# An antibody Fv against a Pseudomonas chemotaxis protein

An asparagine, set among hydrophobic side chains on a helical surface, marked this site on a Pseudomonas chemotaxis protein. None of these antibodies was made or assayed; their structures and binding effects were all computed.

Target sequence: MKVSLSVAGLARSNESEKNSDIGESDLSATIRQLLKLIRELKAQLAEKMAELQALMAQQGLDAETRQMRAQALQTEVGSLSGALSSANAQLVKVIREEGLSAEQSASIASLM

Starting Fv: VH: EVQLVQSGPEVKKPGASIKVSCRASGYDFTGYLITWVRQAPGQGLEWMGWIADYRGDTNSAQKFQGRVTMTTDTSTSTAYMEVRSLRSDDTAVYYCARTPFIIGMPLSIDYWGQGTLVTVSS VL: DIVMTQSPLSLPVTLGQPASISCRSSRGPPGLFAPFLLNWFQQRPGQSPRRLIHNVFMRDSGVPDRFSGSGSRTDFTLKISRVEAEDVGVYYCMQSSSAPATFGQGTKVEIK

This is the structural model for those sequences.
Amino acid sequence: MKVSLSVAGLARSNESEKNSDIGESDLSATIRQLLKLIRELKAQLAEKMAELQALMAQQGLDAETRQMRAQALQTEVGSLSGALSSANAQLVKVIREEGLSAEQSASIASLM
Amino acid sequence: EVQLVQSGPEVKKPGASIKVSCRASGYDFTGYLITWVRQAPGQGLEWMGWIADYRGDTNSAQKFQGRVTMTTDTSTSTAYMEVRSLRSDDTAVYYCARTPFIIGMPLSIDYWGQGTLVTVSS
Amino acid sequence: DIVMTQSPLSLPVTLGQPASISCRSSRGPPGLFAPFLLNWFQQRPGQSPRRLIHNVFMRDSGVPDRFSGSGSRTDFTLKISRVEAEDVGVYYCMQSSSAPATFGQGTKVEIK
């Protein structure tokens, strides 16, 4: 009798591999969570920027529809940029409060 | 509101040093870089470098390495930029500017100080 | 170093008419965000620079909607849909994707 991996099990496995370097670090739980959040926000922001660029290059789209969709994407980009900035500021604060070594600080930079 | 207030204009002789101050207010100083940019009379903008208050990390253009020192004082939210061995072609308006960043990745300058005119003449 | 080349360097315009400023980089930046770290600044006579556009497309708060940014990879454009007297000044593009950050030479906008 063989047991098959579920789709959910495979998705969880891929997520673990995606951030395994952060999870294996000797950094605090707070810093590890901030690093994971920052990575996710960077990916989402890049995706929305690419969508906005594609919209601005799209031919045959009426001006009113382009303006409406561009407004929505710009709002999302602004929100993601704000969240990313806040997460980075929090990370900077925690780094200072924990008094990290130069080696730990270099580890954070490499994991970004 | 974000403000960057710089020290007043100075006249220096060749070979001297100048230290320009930049006092920040209206935001969390430790969460941003301070970038230094200069503008010679009638010329464009020239990027000099930045400093990150939280660790003291700096990055500067190669032409300034060795004679520019950037520092901060967290307790007063003030950045300093010193240029040594001044020459007449260092005559410029020197700007400090706030730069958002993600660790390892400076973003775009978003606010500028009023500028400090430094005149180097014999 | 990435060289940013603006054209034209001098742009006399008639009030109420459109204006367009080109900015080209000497190479395309690699990486996730680097293609989007292109910014536009305005320097009015006797004033400090002011950011108009960040991330190629994103208008800063308080910047009139007659200003717009576009482009991708190595070719970028700032447009003013209808020039007003207050738009006189020098406009700079800046890349911040690769150290050292670099500015274009500036485009002087004047009313003719």
């Amino acid at each position: 009798m063989k047991v098959s991996l579920s789709v959910a099990g495979l998705a969880r496995s891929n997520e673990s591999e995606k951030n395994s370097d952060i999870g294996e670090s000797d950094l605090s739980a707070t810093i590890r969570q901030l690093l994971k959040l920052i990575r996710e926000l960077k990916a989402q922001l890049a995706e929305k920027m690419a969508e906005l660029q594609a919209l601005m290059a799209q031919q045959g789209l009426d001006a009113e529809t382009r303006q409406m969709r561009a407004q929505a994407l710009q709002t999302e980009v602004g929100s993601l940029s704000g969240a990313l900035s806040s997460a980075n500021a929090q990370l900077v604060k925690v780094i200072r409060e924990e008094g990290l070594s130069a080696e730990q600080s270099a580890s954070i930079a490499s994991l970004m | 509101e974000v403000q960057l207030v710089q020290s007043g204009p100075e006249v220096k002789k060749p070979g001297a040093s100048i230290k320009v101050s930049c006092r920040a207010s209206g935001y969390d100083f430790t969460g941003y870089l301070i970038t230094w940019v200069r503008q010679a009379p009638g010329q464009g903008l020239e990027w000099m470098g930045w400093i990150a208050d939280y660790r003291g990390d700096t990055n500067s253009a190669q032409k300034f390495q060795g004679r520019v020192t950037m520092t901060t004082d967290t307790s007063t939210s003030t950045a300093y930029m010193e240029v040594r061995s001044l020459r007449s072609d260092d005559t410029a308006v020197y700007y400090c500017a706030r730069t958002p960043f993600i660790i390892g990745m400076p973003l775009s300058i978003d606010y500028w100080g009023q500028g400090t005119l430094v005149t180097v003449s014999s | 170093d990435i060289v940013m080349t603006q054209s034209p360097l001098s742009l006399p315009v008639t009030l109420g008419q459109p204006a367009s400023i080109s900015c080209r980089s000497s190479r395309g930046p690699p990486g996730l965000f680097a293609p989007f770290l292109l910014n536009w600044f305005q320097q009015r006579p006797g004033q400090s620079p002011r950011r108009l556009i960040h991330n190629v497309f994103m208008r800063d708060s308080g910047v009139p909607d007659r200003f717009s940014g576009s482009g991708s990879r190595t070719d970028f454009t700032l447009k003013i849909s209808r020039v007003e007297a207050e738009d006189v000044g020098v406009y700079y593009c800046m890349q911040s994707s690769s150290a050292p950050a670099t500015f274009g030479q500036g485009t002087k906008v004047e009313i003719k």

Numbering runs sequentially along each chain, not by an antibody scheme. Initially, heavy CDR-H3 hydrogen-bonded to target Asn88, while light-chain phenylalanines covered the stretch from target Leu45 to Met56.

## Valine in place of light Asn55, methionine in place of light Phe57

The modelled interaction got weaker with these CDR-L2 mutations. Valine packed on target Met49, which asparagine had only grazed. However, phenylalanine had covered target Met49, Leu52, Gln53 and Met56, and methionine kept only Leu52. Losing the ring may have outweighed the gain, though neither mutation was tried alone.

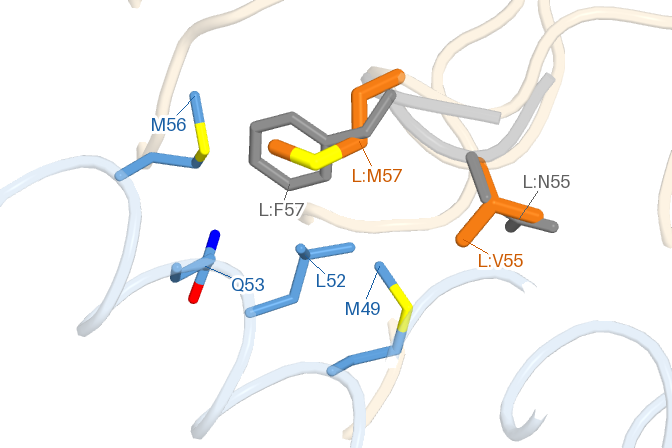
Light Val55 and Met57 near target Met49, Leu52, Gln53 and Met56, with old side chains gray, new ones orange and target residues blue. Throughout, dashed lines are the polar contacts of just the one model drawn; only those that persist from model to model count as bonds in the text.

## Methionine in place of heavy Phe101

This CDR-H3 mutation was predicted to be severely damaging. Phenylalanine had rested on target Val92 while its backbone hydrogen-bonded to target Asn88. The mutant could not be docked reliably, so any need for a rigid ring remained an inference.

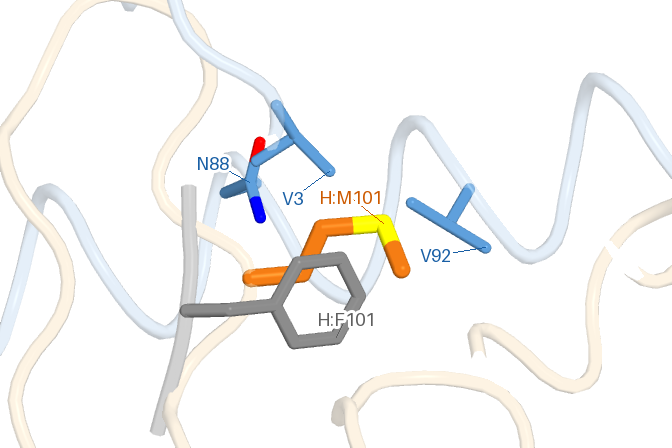
Methionine in place of heavy Phe101, with target Asn88 and Val92.

## Phenylalanine in place of heavy Ile103

The mutant was predicted to bind far more weakly. This CDR-H3 isoleucine had made another backbone hydrogen bond to target Asn88 and nestled among target Leu91, Val92, Ala109 and Met112. No dependable binding geometry emerged with phenylalanine, perhaps because the ring was too bulky.

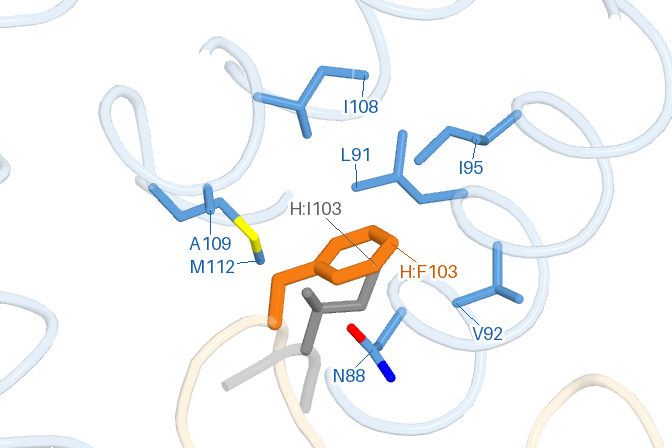
Phenylalanine in place of heavy Ile103, with target Asn88, Leu91, Val92, Ala109 and Met112.

## Tryptophan in place of light Asn55

This mutation was predicted to stabilize the complex, and it entered the running best. Where asparagine had brushed target Met49, the indole reached target Leu45, Val77 and Ser81, probably covering more nonpolar surface. The light Gly71 backbone also gained a hydrogen bond to target Gln53.

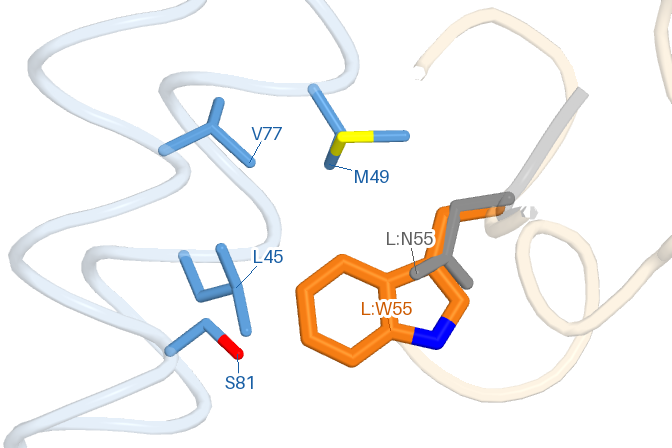
Tryptophan in place of light Asn55, with target Leu45, Met49, Val77 and Ser81.

## Isoleucine in place of heavy Phe101

Isoleucine was expected to hurt. The backbone hydrogen bond to target Asn88 survived, but packing on target Val92 disappeared. Together with the methionine mutant, this suggested that hydrophobicity alone could not replace the ring's shape.

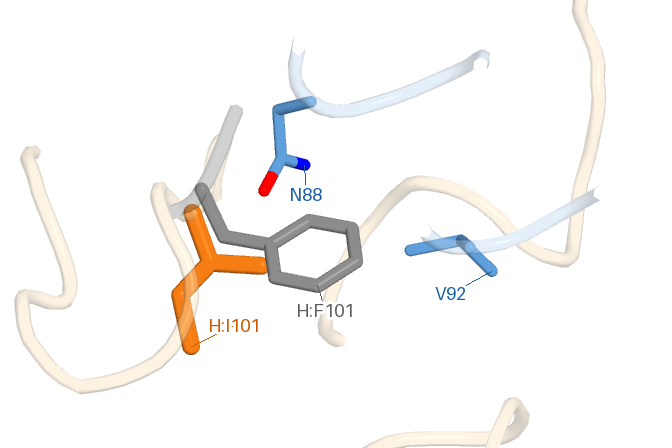
Isoleucine in place of heavy Phe101, with target Asn88 and Val92.

## Tryptophan in place of heavy Ile102

The modelled interaction got stronger, making this CDR-H3 mutant the running best. Isoleucine had touched target Lys42, Leu84 and Met112. Tryptophan gave up Met112 but added target Leu45 and Asn88, its broad ring apparently bridging the helices better.

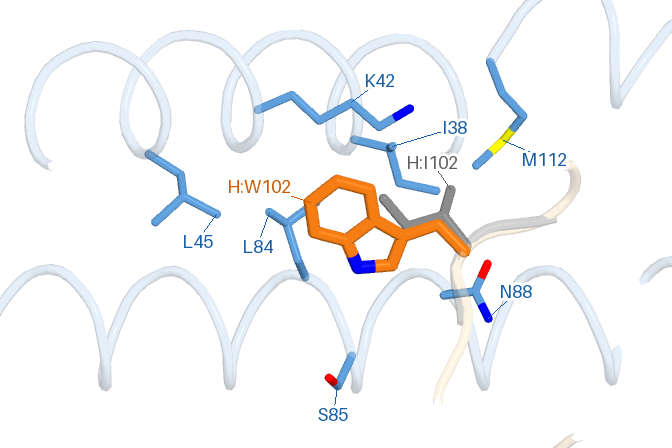
Tryptophan in place of heavy Ile102, with target Lys42, Leu45, Leu84, Asn88 and Met112.

## Asparagine in place of heavy Asp28, glutamate in place of light Leu32

The pair was predicted to be tolerated, with no clear gain, and was not kept. Neither residue at heavy 28, in CDR-H1, made steady contact. In CDR-L1, glutamate lay against target Ala46 as leucine had, presumably using its aliphatic stem.

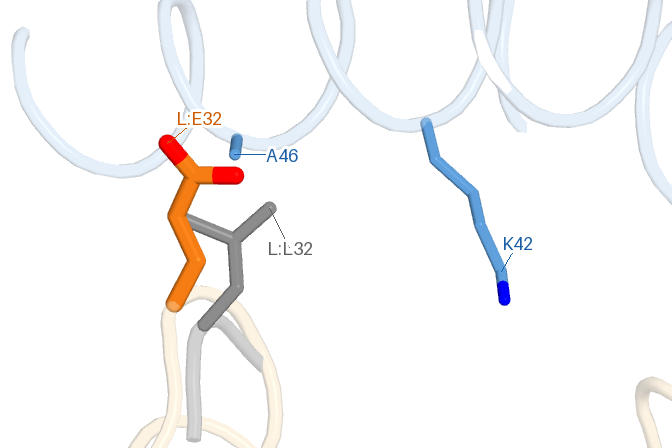
Glutamate in place of light Leu32, with target Lys42 and Ala46.

## Glycine in place of light Phe36, tryptophan in place of light Phe57

Together these were predicted to destabilize the complex. Tryptophan preserved phenylalanine's contacts at light 57. In CDR-L1, glycine removed a ring that had covered target Met49 and Gln53, leaving only a glancing touch on Met49. That loss was the likelier cause, although it was not isolated.

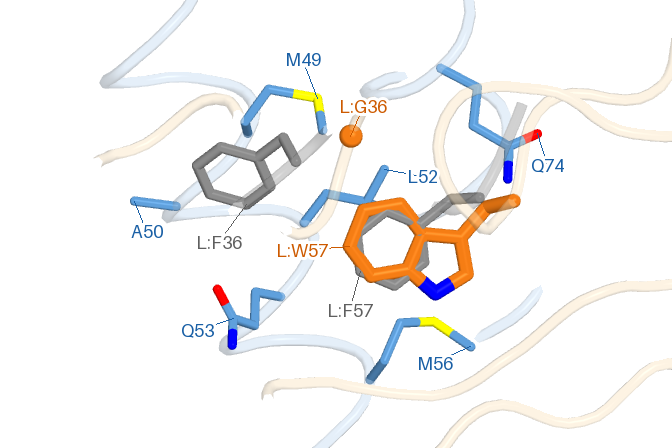
Light Gly36 and Trp57 near target Met49, Leu52, Gln53 and Met56.

## Tyrosine in place of light Met58

This CDR-L2 mutant was predicted to bind more weakly. Tyrosine kept methionine's packing on target Gln74 and Val77 and added a hydrogen bond to the Gln74 backbone. However, light Phe57 and Ser72 both lost target Gln53, so the stiffer side chain may have shifted its neighbours.

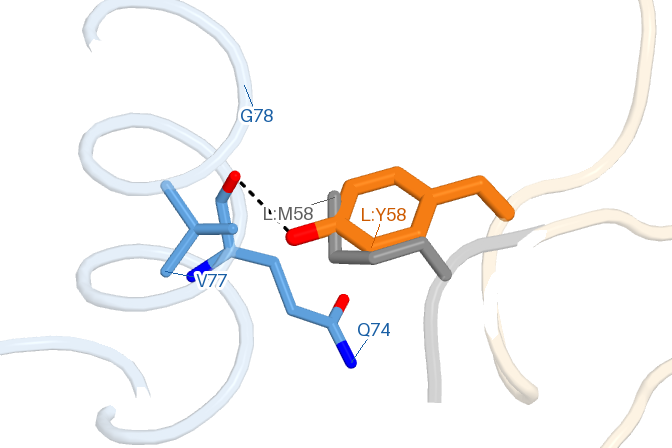
Tyrosine in place of light Met58, with target Gln74, Val77 and Gly78.

## Asparagine in place of heavy Asp28

Alone, this mutation was expected to hurt badly. Aspartate had lacked a steady contact, and asparagine only skimmed target Ala89. Lost attraction to nearby target Lys93 was possible, but the same mutation had been tolerated alongside light Glu32, and the contacts did not explain the difference.

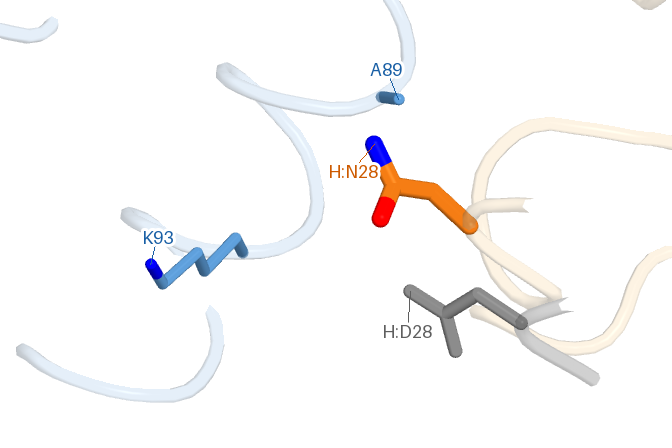
Asparagine in place of heavy Asp28, with target Ala89 and Lys93.

## Tyrosine in place of light Phe36

The modelled interaction was essentially unchanged, and phenylalanine stayed. Both rings packed on target Met49 and Gln53, suggesting that the hydroxyl added little.

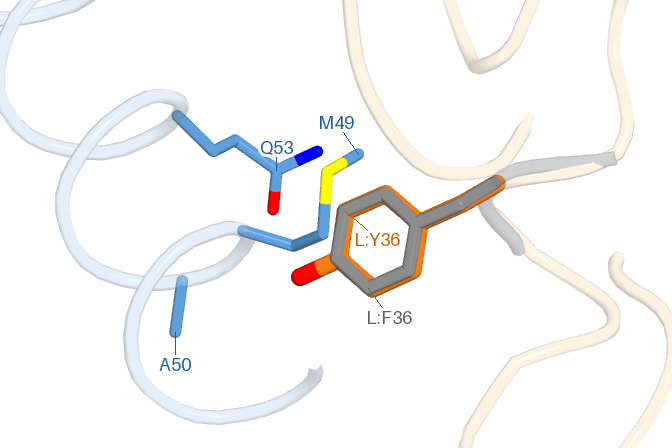
Tyrosine in place of light Phe36, with target Met49, Ala50 and Gln53.

## Threonine in place of heavy Gly31, glutamate in place of light Leu32

This combination was predicted to be advantageous, and both mutations joined the running best. In CDR-H1, threonine reached target Ala89, where glycine had made no lasting contact. Glutamate retained target Ala46, and the light Phe57 backbone gained a hydrogen bond to target Gln74. Neither mutation was tried alone, so the credit could not be divided.

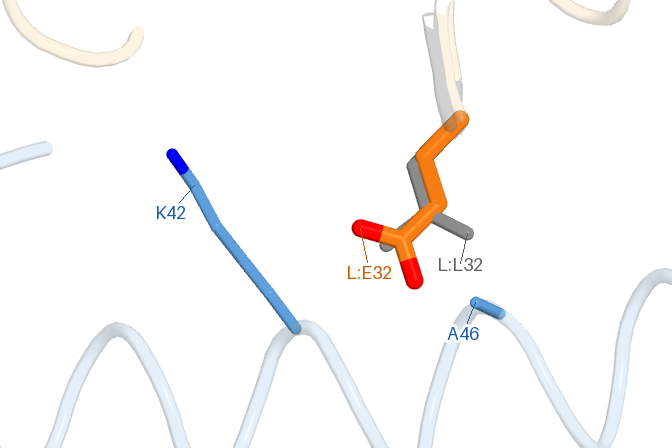
Glutamate in place of light Leu32, with target Lys42 and Ala46.

## Asparagine in place of heavy Arg55, aspartate in place of light Glu32

Predicted binding stayed about level, and the pair was dropped. The shorter side chains gave up a CDR-H2 hydrogen bond to target Ser105 and most of the contact with target Ala46. New packing by light Trp55 on target Val77 and Ser81 may have compensated.

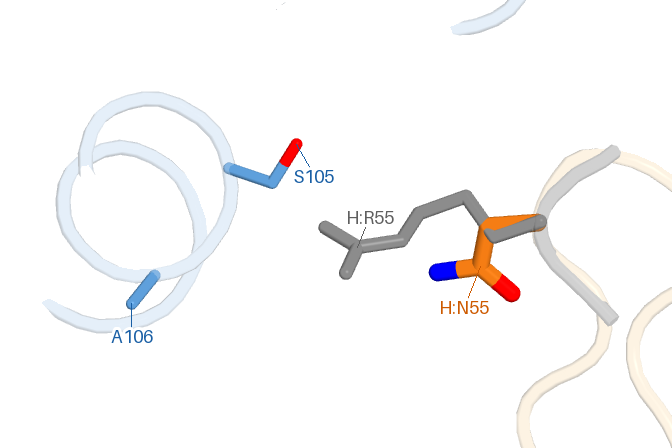
Asparagine in place of heavy Arg55, with target Ser105 and Ala106.

## Tryptophan in place of light Phe33

This CDR-L1 mutation was predicted to be tolerated without benefit and was not adopted. Both rings covered target Lys42, Leu45 and Ala46, so the extra bulk found no new partner.

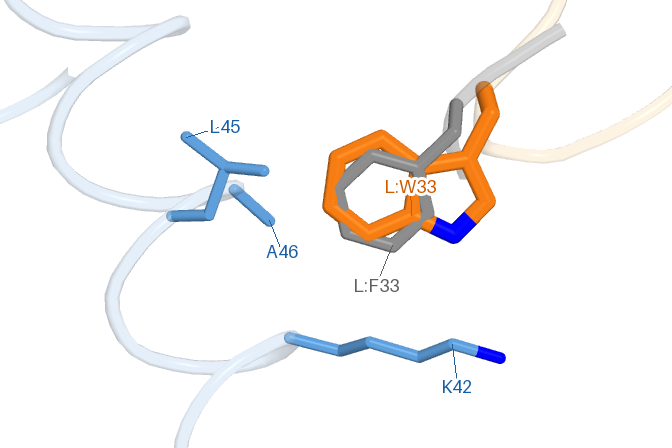
Tryptophan in place of light Phe33, with target Lys42, Leu45 and Ala46.

## The final design

The overall best carried heavy Thr31 and Trp102 with light Glu32 and Trp55. It was predicted to bind far more tightly than the start, through a confidently modelled interface that included a salt bridge from heavy Asp28 to target Lys93.

Final Fv: VH: EVQLVQSGPEVKKPGASIKVSCRASGYDFTTYLITWVRQAPGQGLEWMGWIADYRGDTNSAQKFQGRVTMTTDTSTSTAYMEVRSLRSDDTAVYYCARTPFWIGMPLSIDYWGQGTLVTVSS VL: DIVMTQSPLSLPVTLGQPASISCRSSRGPPGEFAPFLLNWFQQRPGQSPRRLIHWVFMRDSGVPDRFSGSGSRTDFTLKISRVEAEDVGVYYCMQSSSAPATFGQGTKVEIK

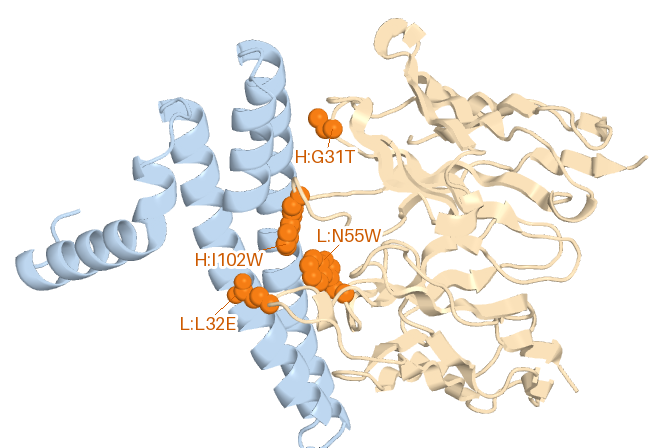
The final complex, with the target pale blue, the binder pale orange and mutated side chains as orange spheres.

## What this target wants

The predictions favored backbone hydrogen bonds to target Asn88 from heavy 101 and 103, with phenylalanine at 101 against target Val92 and isoleucine at 103 in the adjoining hydrophobic patch. They favored tryptophans at heavy 102 and light 55, both reaching target Leu45, and aromatic rings at light 33, 36 and 57 along the same helix. Heavy Thr31 and light Glu32 were favored as a pair.

They argued against aliphatic replacements at heavy 101, phenylalanine at heavy 103, tyrosine at light 58 and, less consistently, neutralizing heavy Asp28. Removing the rings at light 36 or 57 also looked unfavorable, though only paired mutations probed this.